# Side-chain preferences of a minibinder against an Azospirillum sulfurtransferase

The target was a sulfurtransferase from Azospirillum, possibly a single domain of the full protein. The site consisted of helices and neighboring loops, with a mixture of aromatic, aliphatic, polar and charged side chains.

Target sequence: MKAGDVPLHDTRAPEQFTGAVKSPQARVPGTIPGAAHLELTAFYSAADHRFQDPDAIRALAAQAGIPADGGPITFCNTGHQASVSWFALSELAGLPGVRLYDGSMSEWTADPAHPVQTGVEPGAKGGVRTGGGAAG

The binder was a 63-residue miniprotein that met this surface with three helices.

Starting binder sequence: GYNEKKVRKFVKNPKLLRKFFKRRYRKYAKKNGISYKKARDKYKKYYYIIMKILEYLKEKLGL

Co-folded model of the target and the binder:
Amino acid sequence: MKAGDVPLHDTRAPEQFTGAVKSPQARVPGTIPGAAHLELTAFYSAADHRFQDPDAIRALAAQAGIPADGGPITFCNTGHQASVSWFALSELAGLPGVRLYDGSMSEWTADPAHPVQTGVEPGAKGGVRTGGGAAG
Amino acid sequence: GYNEKKVRKFVKNPKLLRKFFKRRYRKYAKKNGISYKKARDKYKKYYYIIMKILEYLKEKLGL
Repeated sequence: MKAGDVPLHDTRAPEQFTGAVKSPQARVPGTIPGAAHLELTAFYSAADHRFQDPDAIRALAAQAGIPADGGPITFCNTGHQASVSWFALSELAGLPGVRLYDGSMSEWTADPAHPVQTGVEPGAKGGVRTGGGAAG
Repeated sequence: GYNEKKVRKFVKNPKLLRKFFKRRYRKYAKKNGISYKKARDKYKKYYYIIMKILEYLKEKLGL
């Protein structure tokens, strides 16, 4: 399986996905080319300490372009925030084959040969967005 | 709803989630030249997010 064939999931805030804001942990702004955007706060409310129901999480994933039957690789800046998204997608929502890219954008951007993409329209138009996303 | 089997796995085996996060704290600490404690303190909030939902589901599902 080639890297371009594996669905990628960027769970960061929209500003980091688009590249408008650069995490201090990344060498350059942007996302991994082709990544679907679904920020953590689309399905997790810090104010309520609650996740959306599994069906709602699946619907948000589908809306973001994450296939229901294809194991996405979820990432953030350092892999920590993405662990929550991995848990939600894999263990709460039951999507098969979800994996975590531990190195995330910190590792990806450290190699200048790795392409980044900026200016892509953010996803995650779901109903539980209560504020700006947290960086991982 | 929820996948009760997967939720029960983490409820019955709390070390699984702890081990998963400890590995990430160690890797981050080494990469950034900081102590394990400092890395854990920076990122432990994500561990507790998952723990809170597991506690809620344990009660809700009668586990």

Binder helix 1 lay near target Glu91, helix 2 reached from target Trp86 toward His80 and Asp102, and helix 3 ran from target His80 past Val84 and Phe87 to the loop carrying Arg50. Each trial was compared with the reference, meaning the best design up to that point, which was initially the starting sequence. All structures and outcomes described here came from computation, and none was measured in the lab.

## Helix 3 along target His80, Val84 and Phe87

Trial 1, Y43E, was computed to be unfavorable. Binder Tyr43 had rested against target His80, and the glutamate variant could not be placed reliably on the target. A histidine ring pairs well with another flat ring, so the likely cost was exchanging a broad aromatic surface for a smaller, strongly hydrated side chain.

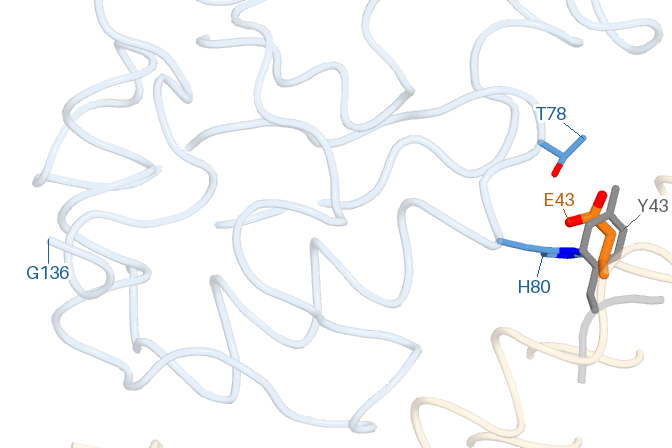
Binder Y43E near target Thr78 and His80, with the old side chain in gray, the new one in orange and target residues in blue. In every panel, a dashed line is a polar contact in that particular model; only those that persist from model to model count as bonds in the text.

In trial 2, I50K gave a large predicted loss. Binder Ile50 had sat against target Val84 and Phe87, both nonpolar. The variant yielded no trustworthy pose, but lysine would plausibly have brought a charge into a greasy spot with nothing to compensate for the water it shed.

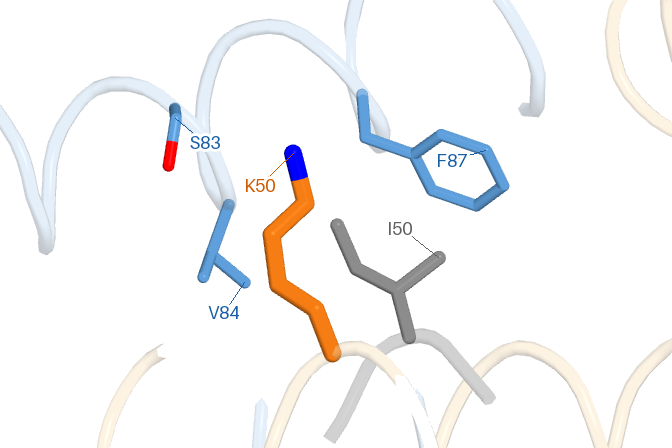
Binder I50K beside target Ser83, Val84 and Phe87.

Y46H, in trial 3, was computed to be strongly unfavorable. Binder Tyr46 had spanned target His80, Gln81 and Val84, whereas the position of the histidine variant was uncertain. Histidine is also aromatic, but it is smaller and more polar, and it probably could not cover the same stretch of target helix.

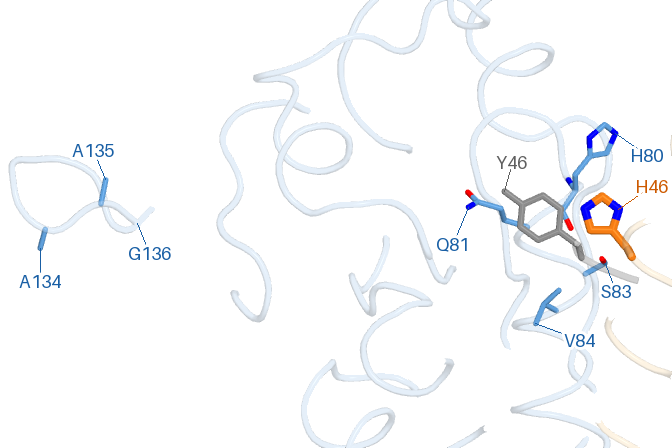
Binder Y46H with nearby target residues, including His80, Gln81 and Val84.

## Helices 2 and 3 across the middle of the site and toward target Asp102

Trial 4 made the edit F20Y and returned a predicted loss. Phe20, on binder helix 2, had contacted target Ser83 and Trp86. No dependable arrangement emerged for the variant. Since the two side chains differ by only a hydroxyl, a reasonable inference is that this group lacked either room or a hydrogen-bond partner.

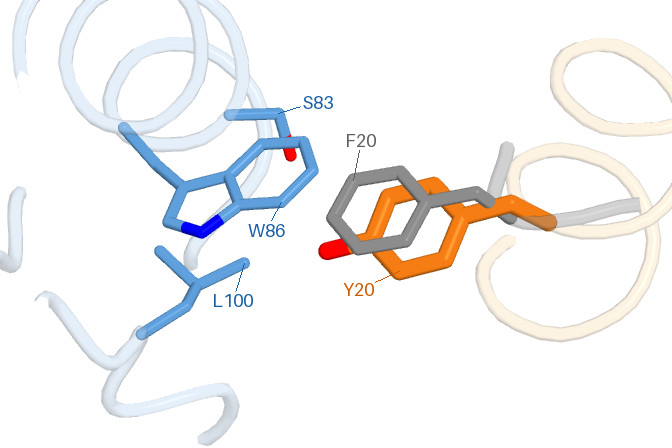
Binder F20Y next to target Ser83, Trp86 and Leu100.

With R24Y, trial 5 produced a large predicted loss. Binder Arg24 had done two jobs, lying against target Leu100 and forming a salt bridge with target Asp102. Tyrosine can offer nonpolar surface but no positive charge, so losing the ion pair was a likely cause, although the modelled complex was too uncertain to confirm it.

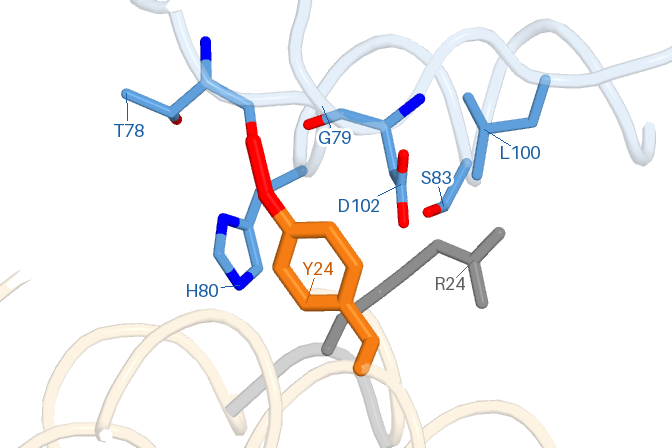
Binder R24Y among target residues including His80, Leu100 and Asp102.

Trial 6, I49W, was computed to be neutral. On helix 3, binder Ile49 had touched target Tyr44, Phe51 and Val84. Tryptophan kept the Tyr44 and Val84 contacts and exchanged Phe51 for target Ala46. The position apparently had room for a much larger side chain without benefiting from it, and the reference kept isoleucine.

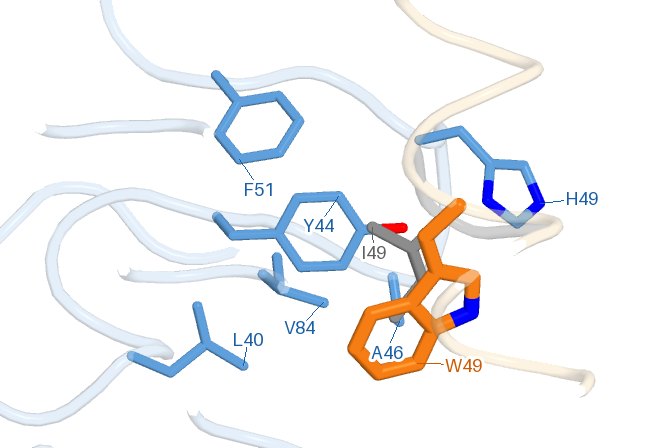
Binder I49W with target Tyr44, Ala46, Phe51 and Val84.

R24E followed in trial 7 and was computed to be highly unfavorable. It put a negative charge where binder Arg24 had paired with target Asp102, and the variant had no well-defined placement. Repulsion may have contributed, but uncharged tyrosine had also fared badly, so the simplest shared explanation was the loss of arginine's charge and reach.

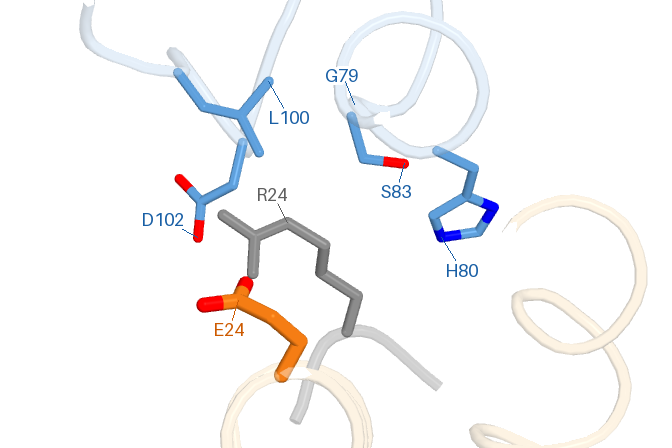
Binder R24E near target Ser83, Leu100 and Asp102.

In trial 8, I50F led to a large predicted loss. The contacts of binder Ile50 with target Val84 and Phe87 gave way to a complex that could not be modelled with confidence. Phenylalanine is thoroughly hydrophobic, which suggested that shape mattered here too: a rigid ring may not have fitted where a compact, branched side chain did.

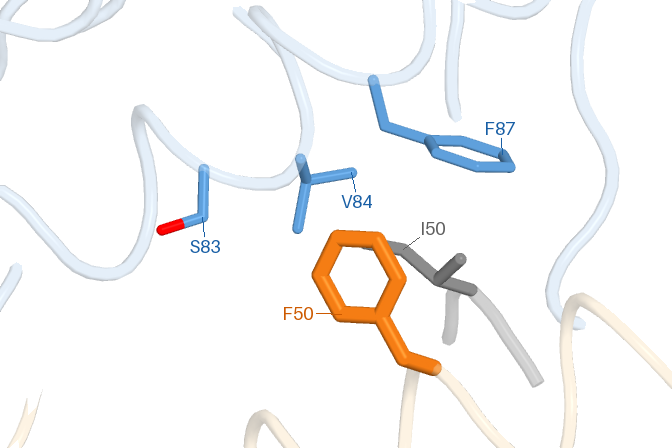
Binder I50F alongside target Ser83, Val84 and Phe87.

Trial 9 tested I50Y, which was computed to be strongly unfavorable. Again, no reliable contacts could be assigned in place of those with target Val84 and Phe87. With lysine and both aromatic residues faring so poorly, binder position 50 looked like a snug nonpolar site suited to isoleucine.

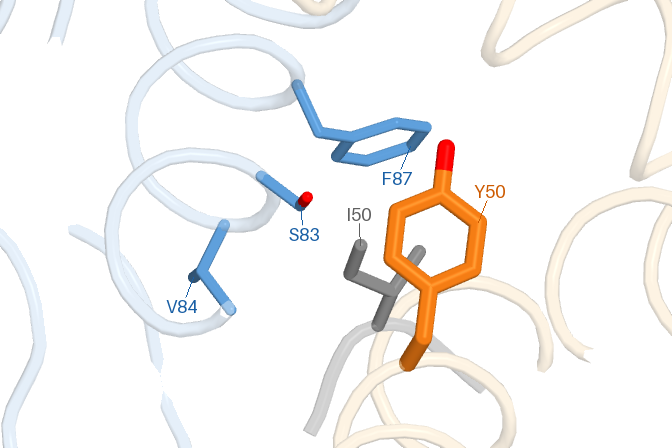
Binder I50Y, overlaid on the earlier design's pose, with target Ser83, Val84 and Phe87.

For K27E, in trial 10, the result was a predicted loss. Binder Lys27, about one helical turn from Arg24, had formed its own salt bridge with target Asp102. The variant's pose was unresolved, but reversing the charge would be expected to turn that attraction into repulsion.

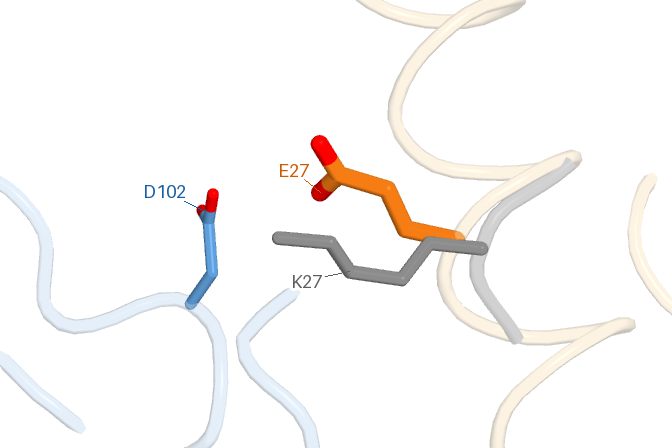
Binder K27E, superimposed on the earlier design's pose, with target Asp102.

Y43F left the prediction essentially unchanged in trial 11. Binder Phe43 retained tyrosine's contact with target His80 and also touched target Thr78. Read alongside Y43E, this suggested that the ring was the useful part and the hydroxyl was dispensable. The starting design remained the reference.

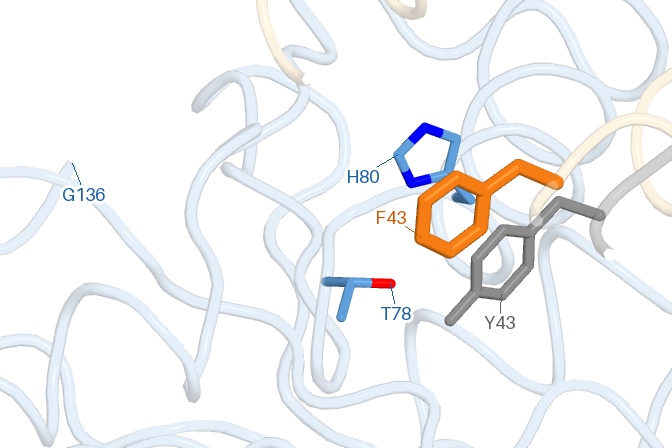
Binder Y43F beside target Thr78 and His80.

## Helix 3 at the target's Arg50 loop

Trial 12, I53E, gave a large predicted gain. Binder Ile53 had simply leaned on target Phe51. Glutamate preserved that contact, touched target Phe87 and formed a salt bridge with target Arg50. Its methylene groups probably supplied enough packing while its carboxylate answered a charge that isoleucine could not. Elsewhere, binder Phe10 shifted from target Phe87 to Trp86, and binder Lys27 added packing against target Asp102. The edit was carried forward in the new reference.

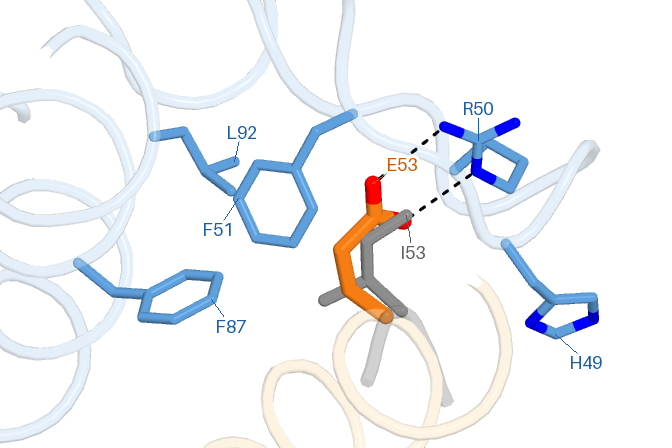
Binder I53E with target Arg50, Phe51 and Phe87.

In trial 13, Y56F was computed to make little difference and was not retained. Binder Tyr56 had both lain against target Arg50 and hydrogen-bonded to it, while phenylalanine kept only the packing. The hydrogen bond apparently added little, perhaps because water could serve the arginine about as well.

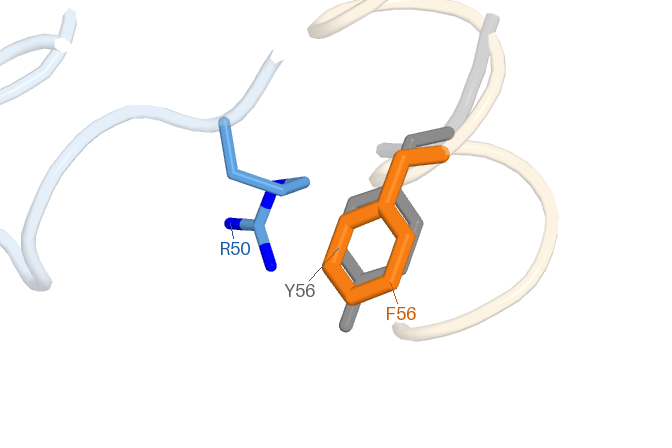
Binder Y56F next to target Arg50.

## Helix 2 beside target Asp102 and Glu107

K27R, the edit in trial 14, was computed to be favorable and joined I53E in the reference. Binder Arg27 stayed against target Asp102 but lacked lysine's salt bridge, so the local contacts did not explain the result. Nearby, binder Tyr25 gained contact with target His80 and binder Tyr28 hydrogen-bonded to target Gln25, while binder Lys31 lost contact with target Glu107. Arginine may have let helix 2 settle differently while keeping a positive charge beside this acidic patch.

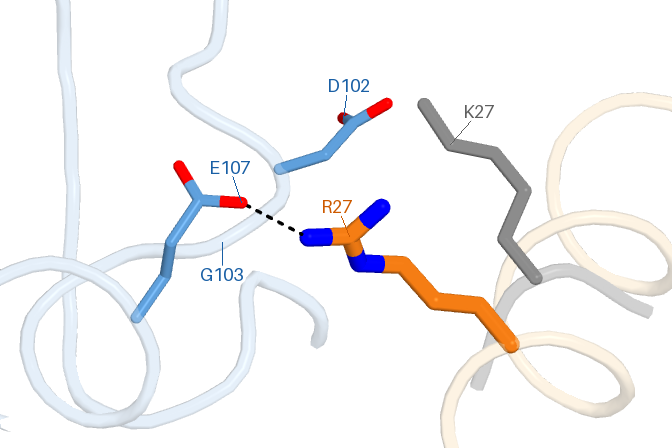
Binder K27R near target Asp102, Gly103 and Glu107.

## The surface around target Glu91 and Arg50

Trial 15 introduced K6F and showed a predicted loss. In the reference, Lys6 on binder helix 1 had touched target Glu91 and donated a hydrogen bond to the backbone of target Ser90. Phenylalanine still touched Glu91 but could not make that bond. A flexible, positively charged donor seemed the better match for this polar surface.

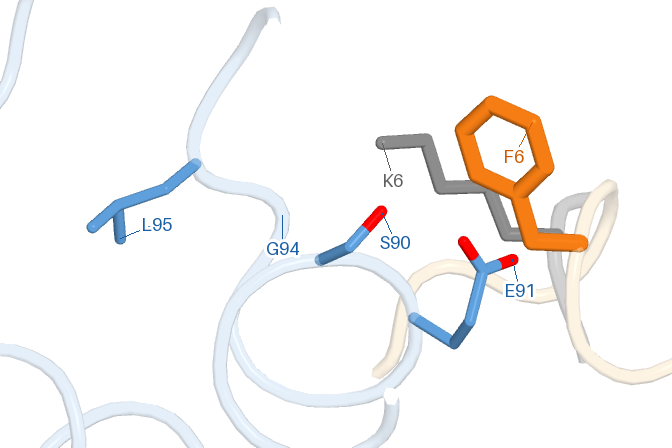
Binder K6F with target Ser90, Glu91, Gly94 and Leu95.

In trial 16, E53D was computed to be unfavorable. Binder Asp53 kept the salt bridge with target Arg50 and the packing against target Phe51 and Phe87, so no missing contact accounted for the difference. Being one methylene shorter, aspartate may have reached the same partners with poorer geometry and less nonpolar surface. Glutamate stayed in the reference.

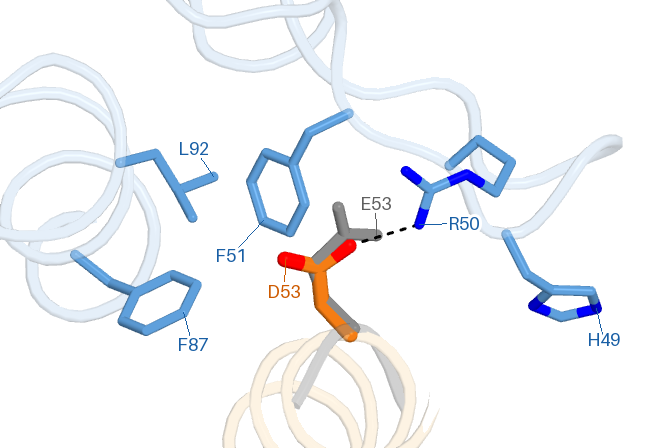
Binder E53D beside target Arg50, Phe51 and Phe87.

F10Y brought a predicted gain in trial 17 and was carried forward. Binder Phe10 had rested against target Trp86 and Glu91, whereas tyrosine lay against target Phe87 and Glu91 and hydrogen-bonded to the latter. Binder Lys6 also gained a salt bridge with that glutamate, although binder Tyr2 lost contact with target Leu92 and binder Glu53 with target Phe87. The nearby carboxylate probably explained why an added hydroxyl helped here when it had been costly at binder position 20.

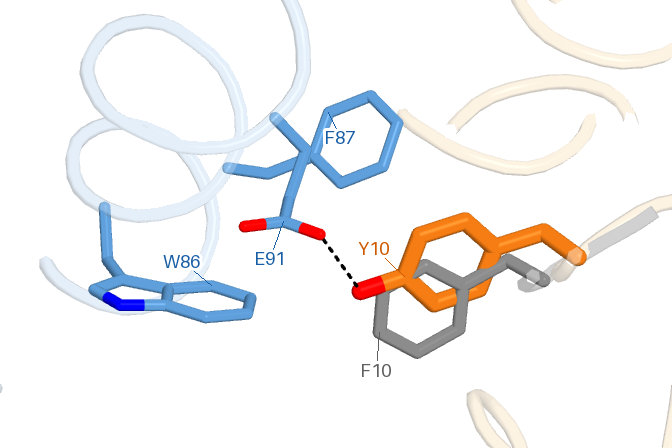
Binder F10Y with target Trp86, Phe87 and Glu91.

Trial 18, N3L, produced no appreciable predicted change and was not kept. Asn3, in the binder's N-terminal loop, had only grazed target Glu91, and leucine made similarly faint contact with target Pro54 and Leu92. Binder Tyr2 moved from target Arg50 and Pro54 to lie against Glu91 and hydrogen-bond to the backbone of target Ser90 and Glu91, while binder Tyr10 lost contact with target Phe87. These exchanges appeared to cancel out.

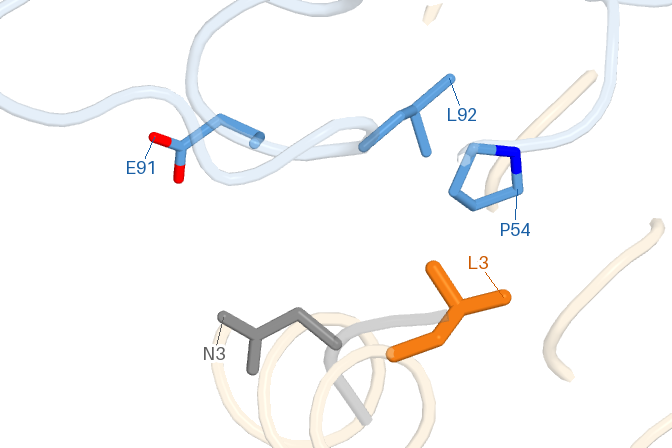
Binder N3L near target Pro54, Glu91 and Leu92.

## The interface as a whole

The best design overall was the reference established in trial 17, carrying F10Y+K27R+I53E. It represented a large predicted gain over the start, and its interface was modelled with confidence.

Final binder sequence: GYNEKKVRKYVKNPKLLRKFFKRRYRRYAKKNGISYKKARDKYKKYYYIIMKELEYLKEKLGL

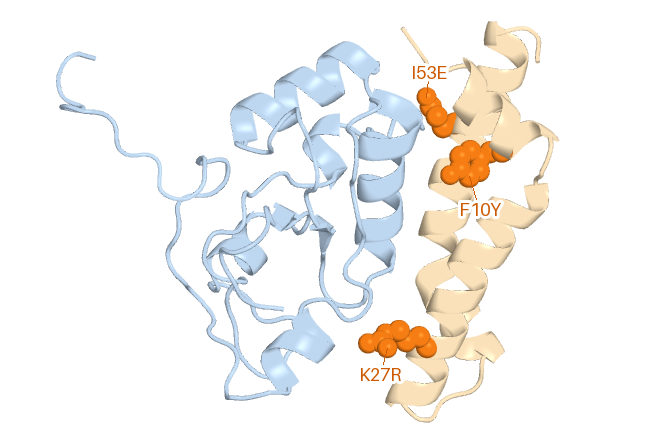
The whole final complex, with the target in pale blue, the binder in pale orange and side chains that differ from the start as orange spheres.

In the middle of the interface, the predictions favored closely fitted nonpolar and aromatic side chains: binder Ile50 against target Val84 and Phe87, binder Tyr46 across target His80, Gln81 and Val84, and binder Phe20 beside target Trp86. Binder positions 43 and 56 accepted either tyrosine or phenylalanine, and position 49 tolerated tryptophan.

Around that center, they favored side chains that complemented the target's charges. Binder Glu53 paired with target Arg50 and was preferred to both isoleucine and aspartate. Binder Arg24 paired with target Asp102, and in the final model binder Arg27 formed a salt bridge with target Glu107. Target Glu91 was met by the hydroxyl of binder Tyr10 and the charges of binder Lys6 and Lys9, although Lys9 was never varied.

The predictions argued against lysine or a ring at binder position 50, histidine at 46, a hydroxyl on the ring at 20, glutamate at 43, and giving up the positive charge at 6, 24 or 27. Added polar groups were favored where the target offered a partner within reach, as at binder positions 10 and 53, and disfavored where they intruded on the central packing.